User: The target is a yeast prefoldin subunit, part of a chaperone that delivers unfolded proteins to a chaperonin.

Target sequence: MSEAEKQQAQEQKAQQLQAQYNNYQEALTELQSQLSTITSQVSEHNIVDKTLAEIPPEKRNGRKCFKMIGGVLVEKTVDEVIKILDEEKKQLLQTREEVEKSFVSTKKEMEQWMTKNKVKIMRQ

Starting nanobody: ELQLVESGGGLVQAGGSLTVSCAASGRPISSYLMAWSRQAPGKERELVAGITQRGDTGYADTVKGRFTISRDNAKNTLYLQMNSLKPEDTAMYYCAARRYKLVVMVDLLAYWGQGTQVTVSG

A model of the two together, with the target as the first chain:
């Protein structure tokens, strides 16, 4: 193998390592964005839950609620909304746990890949 | 800070029509879910209609088919067109706003105007 061919192979390897590192970083950034969105949704659910819990039961019949369902605001009773929100919040918390696990496993995979390929990132 | 001022109320005969407006200042309404609520004498404030940032609408069953909520983000103004008015529609009408759209109810609305009176005779 000529010296020029060895240099090209080293450059192609470096390009492949850079591309794989970028893929890991993009995946981690996407997972962080998902976590941020889910956390904001859980925070809104907590605010609504507090407000609904403060309504005396005898006032709930006269209290109109609209709930977003499939892109439409639909009139629901307070009790119906409480039930829907409890299920939605449960699903959000489950999804957040799954995304958190994916973030940890992806970060661990990236770190193992970096060690195996002797990739070193200079941090400032 | 978002500020809301209603106008356009008045006296109208049963079966008539009226449009009330809500002029907003301080912040663009494009960032807010907007709502109309009303309060008749001796009654609690009730939600009438809501419209999301994207234009999705919802109506109380008592006004569905008769009232139309709309927004003009360029004029920073919210509207309620009321048709086929009935004496039970007599109330003080309030403009209100919130940033979040998970649930629309009076207990969750954060910004309120001072109201405009609508009186339906007949």
């Amino acid at each position: 193998m000529s010296e020029a061919e060895k240099q090209q192979a080293q450059e192609q390897k470096a390009q492949q390592l850079q591309a794989q590192y970028n893929n890991y970083q993009e995946a981690l950034t996407e997972l962080q964005s998902q976590l941020s969105t889910i956390t904001s949704q859980v925070s809104e659910h907590n605010i609504v839950d507090k407000t609904l819990a403060e309504i005396p039961p005898e006032k709930r019949n006269g209290r109109k609620c609209f709930k977003m369902i499939g892109g439409v605001l639909v009139e629901k009773t307070v009790d119906e909304v409480i039930k829907i929100l409890d299920e939605e919040k449960k699903q959000l918390l489950q999804t957040r746990e799954e995304v958190e696990k994916s973030f940890v496993s992806t970060k661990k995979e990236m770190e193992q890949w970096m060690t195996k390929n002797k990739v070193k990132i200079m941090r400032q | 800070e978002l500020q809301l001022v209603e106008s356009g109320g008045g006296l109208v005969q049963a079966g008539g029509s009226l449009t009330v407006s809500c002029a907003a200042s301080g912040r663009p309404i494009s960032s807010y879910l907007m709502a109309w609520s009303r309060q008749a004498p001796g009654k609690e404030r009730e939600l009438v209609a809501g419209i999301t940032q994207r234009g999705d609408t919802g109506y109380a069953d008592t006004v569905k088919g008769r009232f139309t909520i709309s927004r003009d983000n360029a004029k920073n103004t919210l509207y309620l067109q009321m048709n086929s008015l009935k004496p039970e529609d007599t109330a003080m009408y309030y403009c209100a706003a919130r940033r979040y759209k998970l649930v629309v109810m009076v207990d969750l609305l954060a910004y309120w105007g001072q109201g405009t009176q609508v009186t339906v005779s007949g």

Where is the site?

Expert: It spans target helices carrying E44, V48, L52 and L85, strands carrying F66, M68 and L73, and loop residues I55 and R63. The binder's CDR3 reaches across all three, while CDR2 lies by the strands. Numbering is sequential along each chain, without an antibody scheme. All structures and outcomes here are computed, and none is measured.

User: What does the binder mutation D56M do in CDR2?

Expert: Predicted affinity holds about level, so the start remains the incumbent. Methionine rests against target M68 and G71 just as aspartate does, and the longer, greasier side chain finds no new partner.

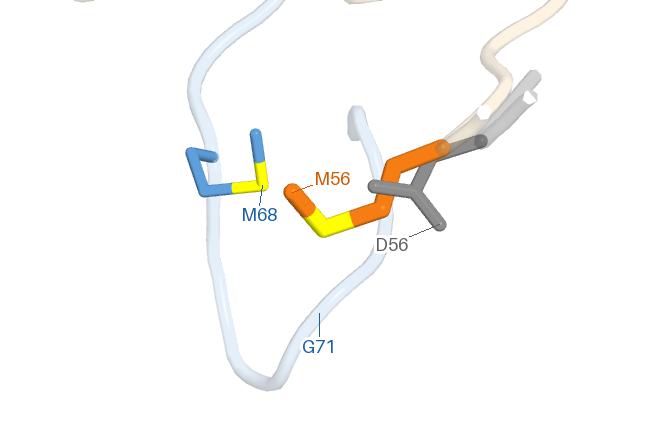
D56M beside target M68 and G71, with the old side chain gray, the new one orange and target residues blue. Each close-up shows one of several predicted models, with close polar atoms joined by dashes; a bond that most other predictions lack is treated as absent in the text.

User: And Y59M, also in CDR2?

Expert: It ranks about the same and is not kept. Either side chain only grazes target F66 and E75, suggesting that the aromatic ring contributes little.

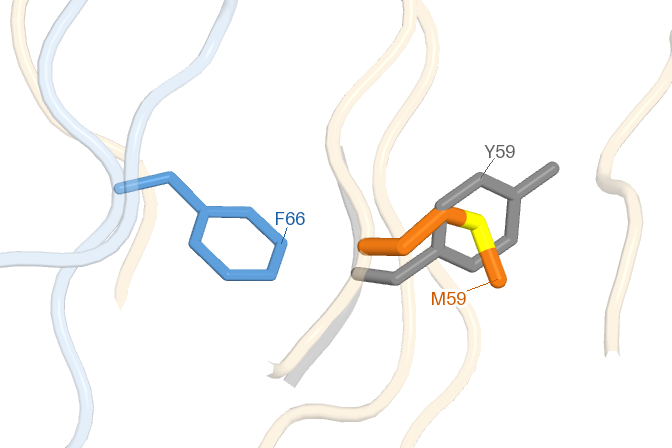
Y59M with target F66.

User: What about D56A?

Expert: Computed binding goes up, making this variant the incumbent. Alanine keeps the contact with target M68 and gives up G71, while binder V103 shifts from target V48 to C65. Methionine also removes the charge, without benefit, so small size is the likelier advantage.

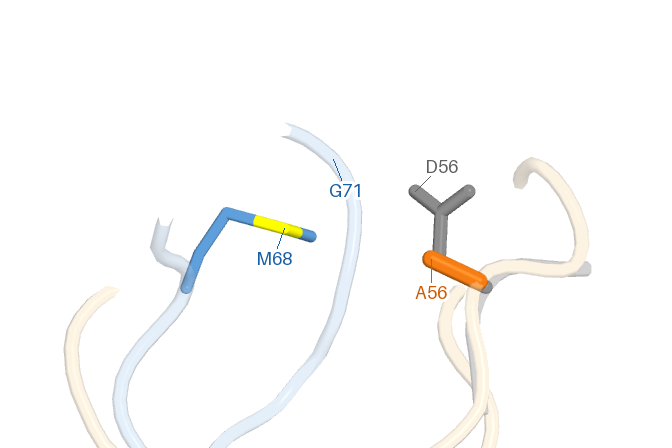
D56A with target M68 and G71.

User: How does Y100S fare in CDR3?

Expert: Predicted affinity rises sharply, and S100 joins A56 in the incumbent. Tyrosine leans on target E44, whereas serine hydrogen-bonds to it, and binder V103 regains target V48. Removing the bulky ring may let the loop settle against the helix.

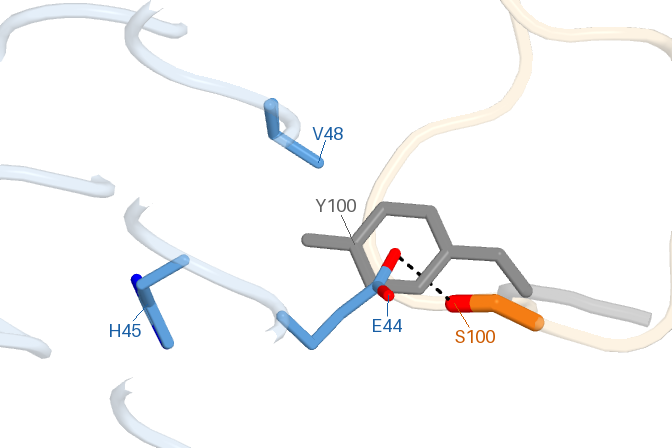
Y100S with target E44, H45 and V48.

User: What if A56G comes with R98L in CDR3?

Expert: The pair ranks better, and both mutations are carried forward. Glycine lets go of target M68, which binder T52 picks up. Leucine loses the arginine's salt bridge to target E44 and has no steady partner. Binder S100 also loses its hydrogen bond to that glutamate, but the backbone of binder K101 gains one, and binder R99 bonds to target T51. The contacts rearrange broadly, and neither mutation can be credited alone.

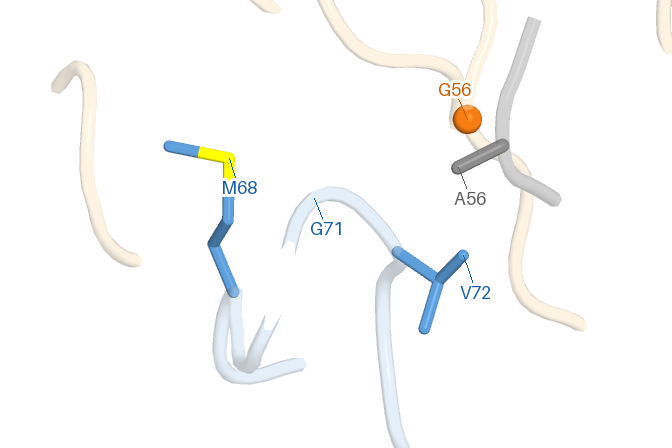
A56G with target M68, G71 and V72.

User: And V103I with D107T, both in CDR3?

Expert: The modelled interaction gets much weaker. Isoleucine keeps target V48 but trades C65 and L85 for L52 and K67. Threonine gives up the aspartate's salt bridge to target R63 and its contact with I55. Either the altered fit or the lost charge pair could be responsible.

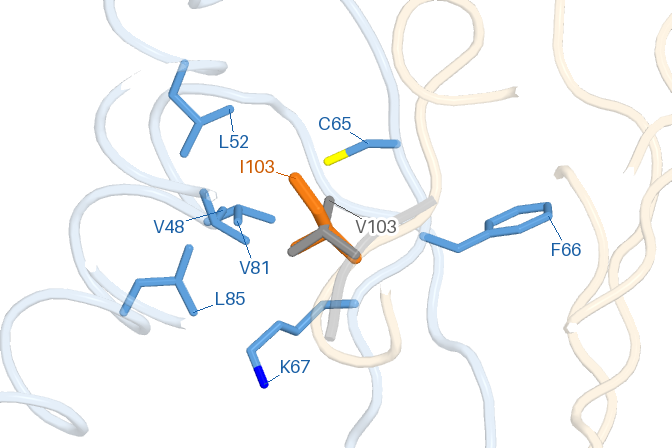
V103I with target V48, L52, C65, F66, K67, V81 and L85.

User: What happens with S100L?

Expert: Computed binding goes down steeply. Serine now only brushes the helix, while leucine presses on target E44 and I47, and the bond from binder R99 to target T51 disappears. With tyrosine and leucine both trailing serine, this position seems to need a small residue, even when a larger one makes more contact.

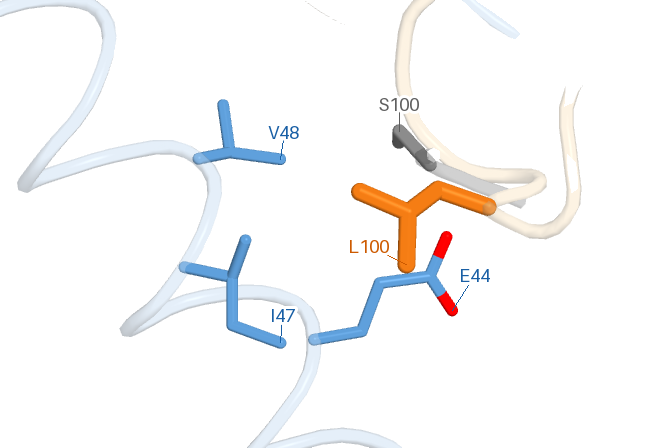
S100L with target E44, I47 and V48.

User: How about G58P and Y59A together in CDR2?

Expert: That variant ranks far worse. Proline adds packing against target F66 and L73, and alanine stays peripheral, but binder T57 loses its backbone hydrogen bond with target L73, as does binder D61 with target E75. Proline's rigid ring may distort the backbone pairing, though its effect is not isolated here.

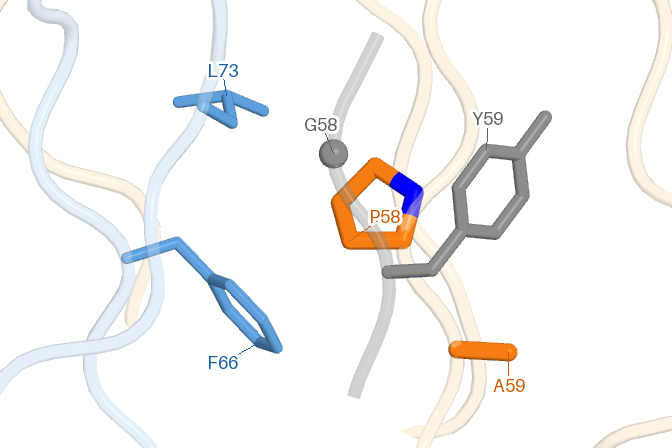
G58P and Y59A with target F66 and L73.

User: What does V104S do in CDR3?

Expert: Predicted affinity falls a long way, and the binder can no longer be placed reliably. Valine sits against target F66 and L73 while its backbone hydrogen-bonds to that of F66. A small polar serine probably cannot cover this hydrophobic patch.

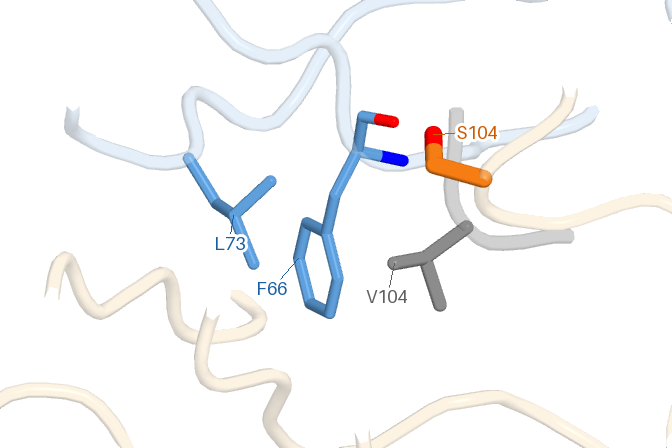
V104S laid onto the earlier design's pose, with target F66 and L73.

User: And V104T combined with M105S?

Expert: The modelled interaction gets weaker. Threonine, branched like valine, keeps the backbone bond and packing with target F66 but loses L73. Serine hardly reaches target L52, which methionine contacts. Both mutations remove hydrophobic surface, so either may contribute. The retained branch might explain why the loss is milder than with V104S.

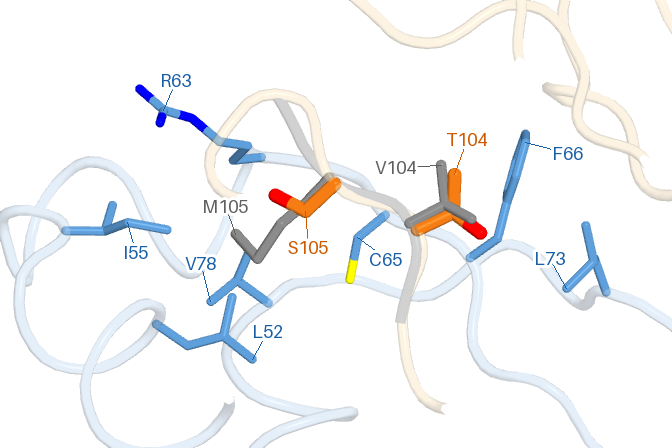
V104T and M105S with target L52, I55, R63, C65, F66, L73 and V78.

User: What about D107L?

Expert: It ranks far worse, and the prediction settles on no trustworthy arrangement. Leucine could in principle lie against target I55 as aspartate does, but it cannot form the salt bridge to target R63. That points to the charge as important.

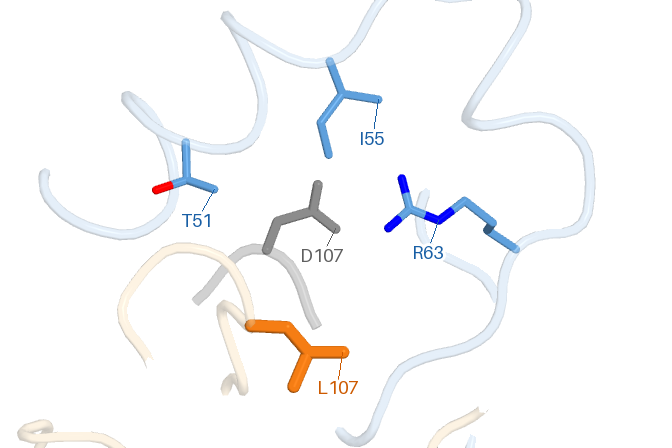
D107L laid onto the earlier design's pose, with target T51, I55 and R63.

User: And D107P?

Expert: Computed binding goes down by a wide margin. Proline merely skims target T51, I55 and R63. The binder's framework E44 pairs with target R63 instead, evidently without making up the loss. Every variant lacking D107 fares badly, consistent with a need for an acid at this spot.

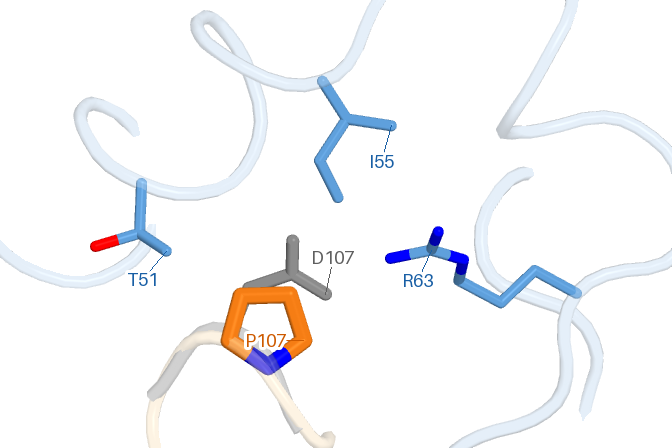
D107P with target T51, I55 and R63.

User: How does K101T do in CDR3?

Expert: There is a large fall in predicted affinity. Lysine lies along target E44 and hydrogen-bonds to it through the backbone, whereas threonine scarcely meets it. Binder R99 also loses target T51. Because the lysine's bond comes from its backbone, the cause may be a change in loop shape forced by the branched threonine.

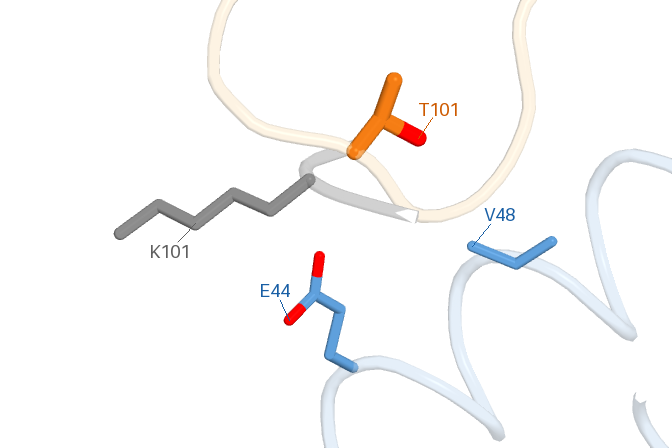
K101T with target E44 and V48.

User: What does Y59N change?

Expert: Computed binding is essentially unchanged, and the incumbent stays. Asparagine, like tyrosine, sits at the fringe of target F66 and E75, and the other contacts hold.

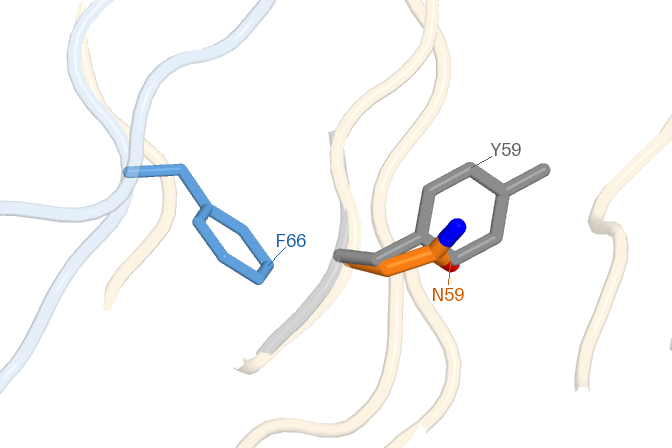
Y59N with target F66.

User: What about V103I alone?

Expert: Predicted affinity falls. Isoleucine keeps target V48 and C65 but exchanges L85 for V81, and binder R99 loses its bond to target T51. The pocket seems too snug for an extra carbon. The drop is smaller than with D107T included, which suggests that D107T carries its own cost.

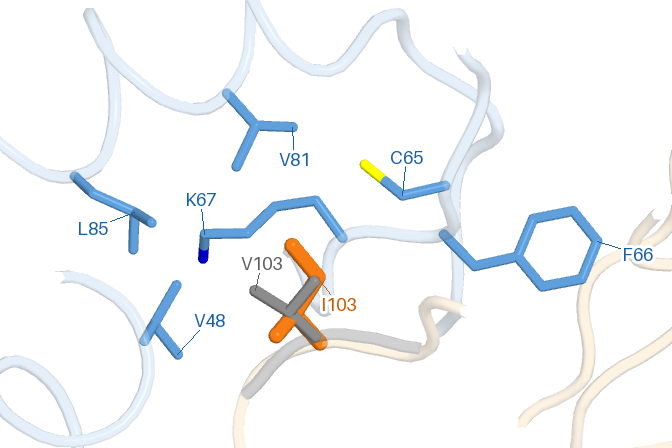
V103I with target V48, C65, F66, K67, V81 and L85.

User: And Y59H?

Expert: It ranks level with the incumbent and is not adopted. Histidine has only a glancing contact with target F66 and drops tyrosine's faint one with E75. Together with methionine and asparagine, it marks this position as tolerant.

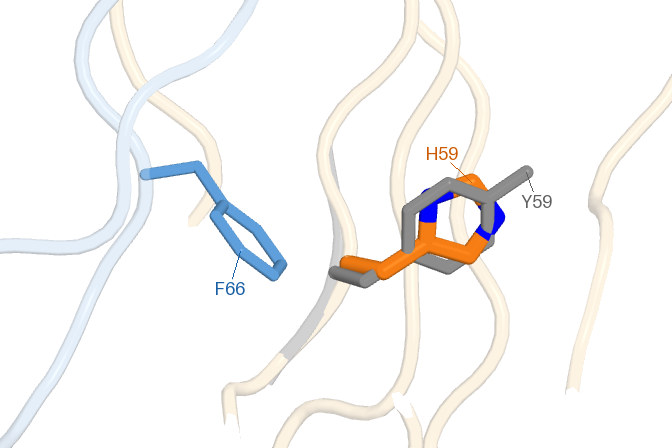
Y59H with target F66.

User: What happens with K101M plus V103Y?

Expert: The modelled interaction becomes far weaker. Methionine keeps the backbone bond to target E44 but loses the packing. Tyrosine spreads across the helices and hydrogen-bonds to target H45 and E88, yet leaves C65. Meanwhile binder T52, R99 and L102 lose target M68, T51 and H45, respectively. The large ring may displace its neighbours, though the two mutations cannot be separated.

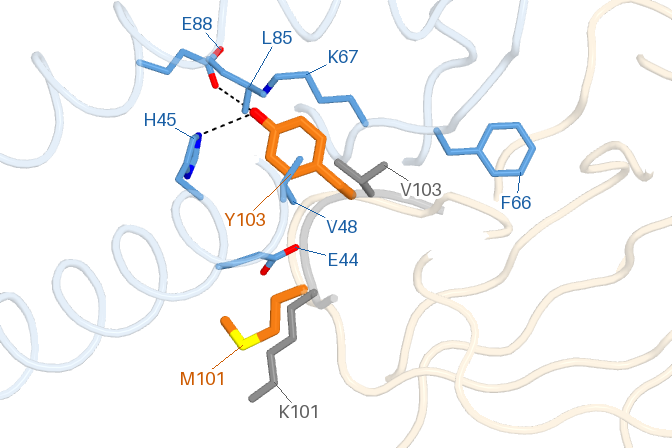
V103Y and K101M with target E44, H45, V48, F66, K67, L85 and E88.

User: Which design is best overall?

Expert: The one carrying D56G, R98L and Y100S relative to the start. It ranks far better than the starting nanobody, and its interface is predicted with confidence.

Its sequence: ELQLVESGGGLVQAGGSLTVSCAASGRPISSYLMAWSRQAPGKERELVAGITQRGGTGYADTVKGRFTISRDNAKNTLYLQMNSLKPEDTAMYYCAALRSKLVVMVDLLAYWGQGTQVTVSG

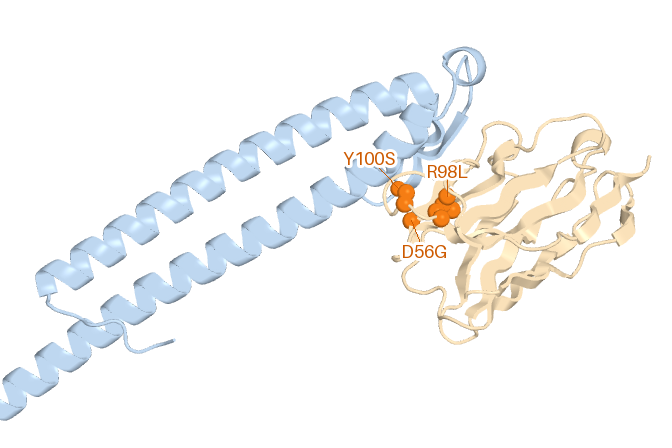
The whole final complex, with the target pale blue, the binder pale orange and side chains that differ from the start as orange spheres.

User: So what does this target want from a binder?

Expert: The predictions favor a closely fitted hydrophobic stretch in CDR3. Binder V103 fits among target V48, C65 and L85, and binder V104 covers target F66 and L73, with valine the best residue tried at both. Binder M105 meets target L52, and binder L108 meets target V48 and T51, although neither is varied alone. Backbone hydrogen bonds tie binder L102, V104 and T57 to target M68, F66 and L73, respectively.

Around that core, they favor aspartate at binder 107 facing target R63, lysine at binder 101 against target E44, and small residues at binder 56 and 100. The bond from binder R99 to target T51 vanishes in many lower-ranked variants, so it may signal a well-seated loop. Binder position 59 accepts varied side chains without gain.

The predictions argue against bulk at binder 100 or 103, a small polar residue at 104, threonine at 101, losing the acid at 107, and probably proline at 58. Added contacts at one position do not appear to pay when neighbouring residues lose their hold.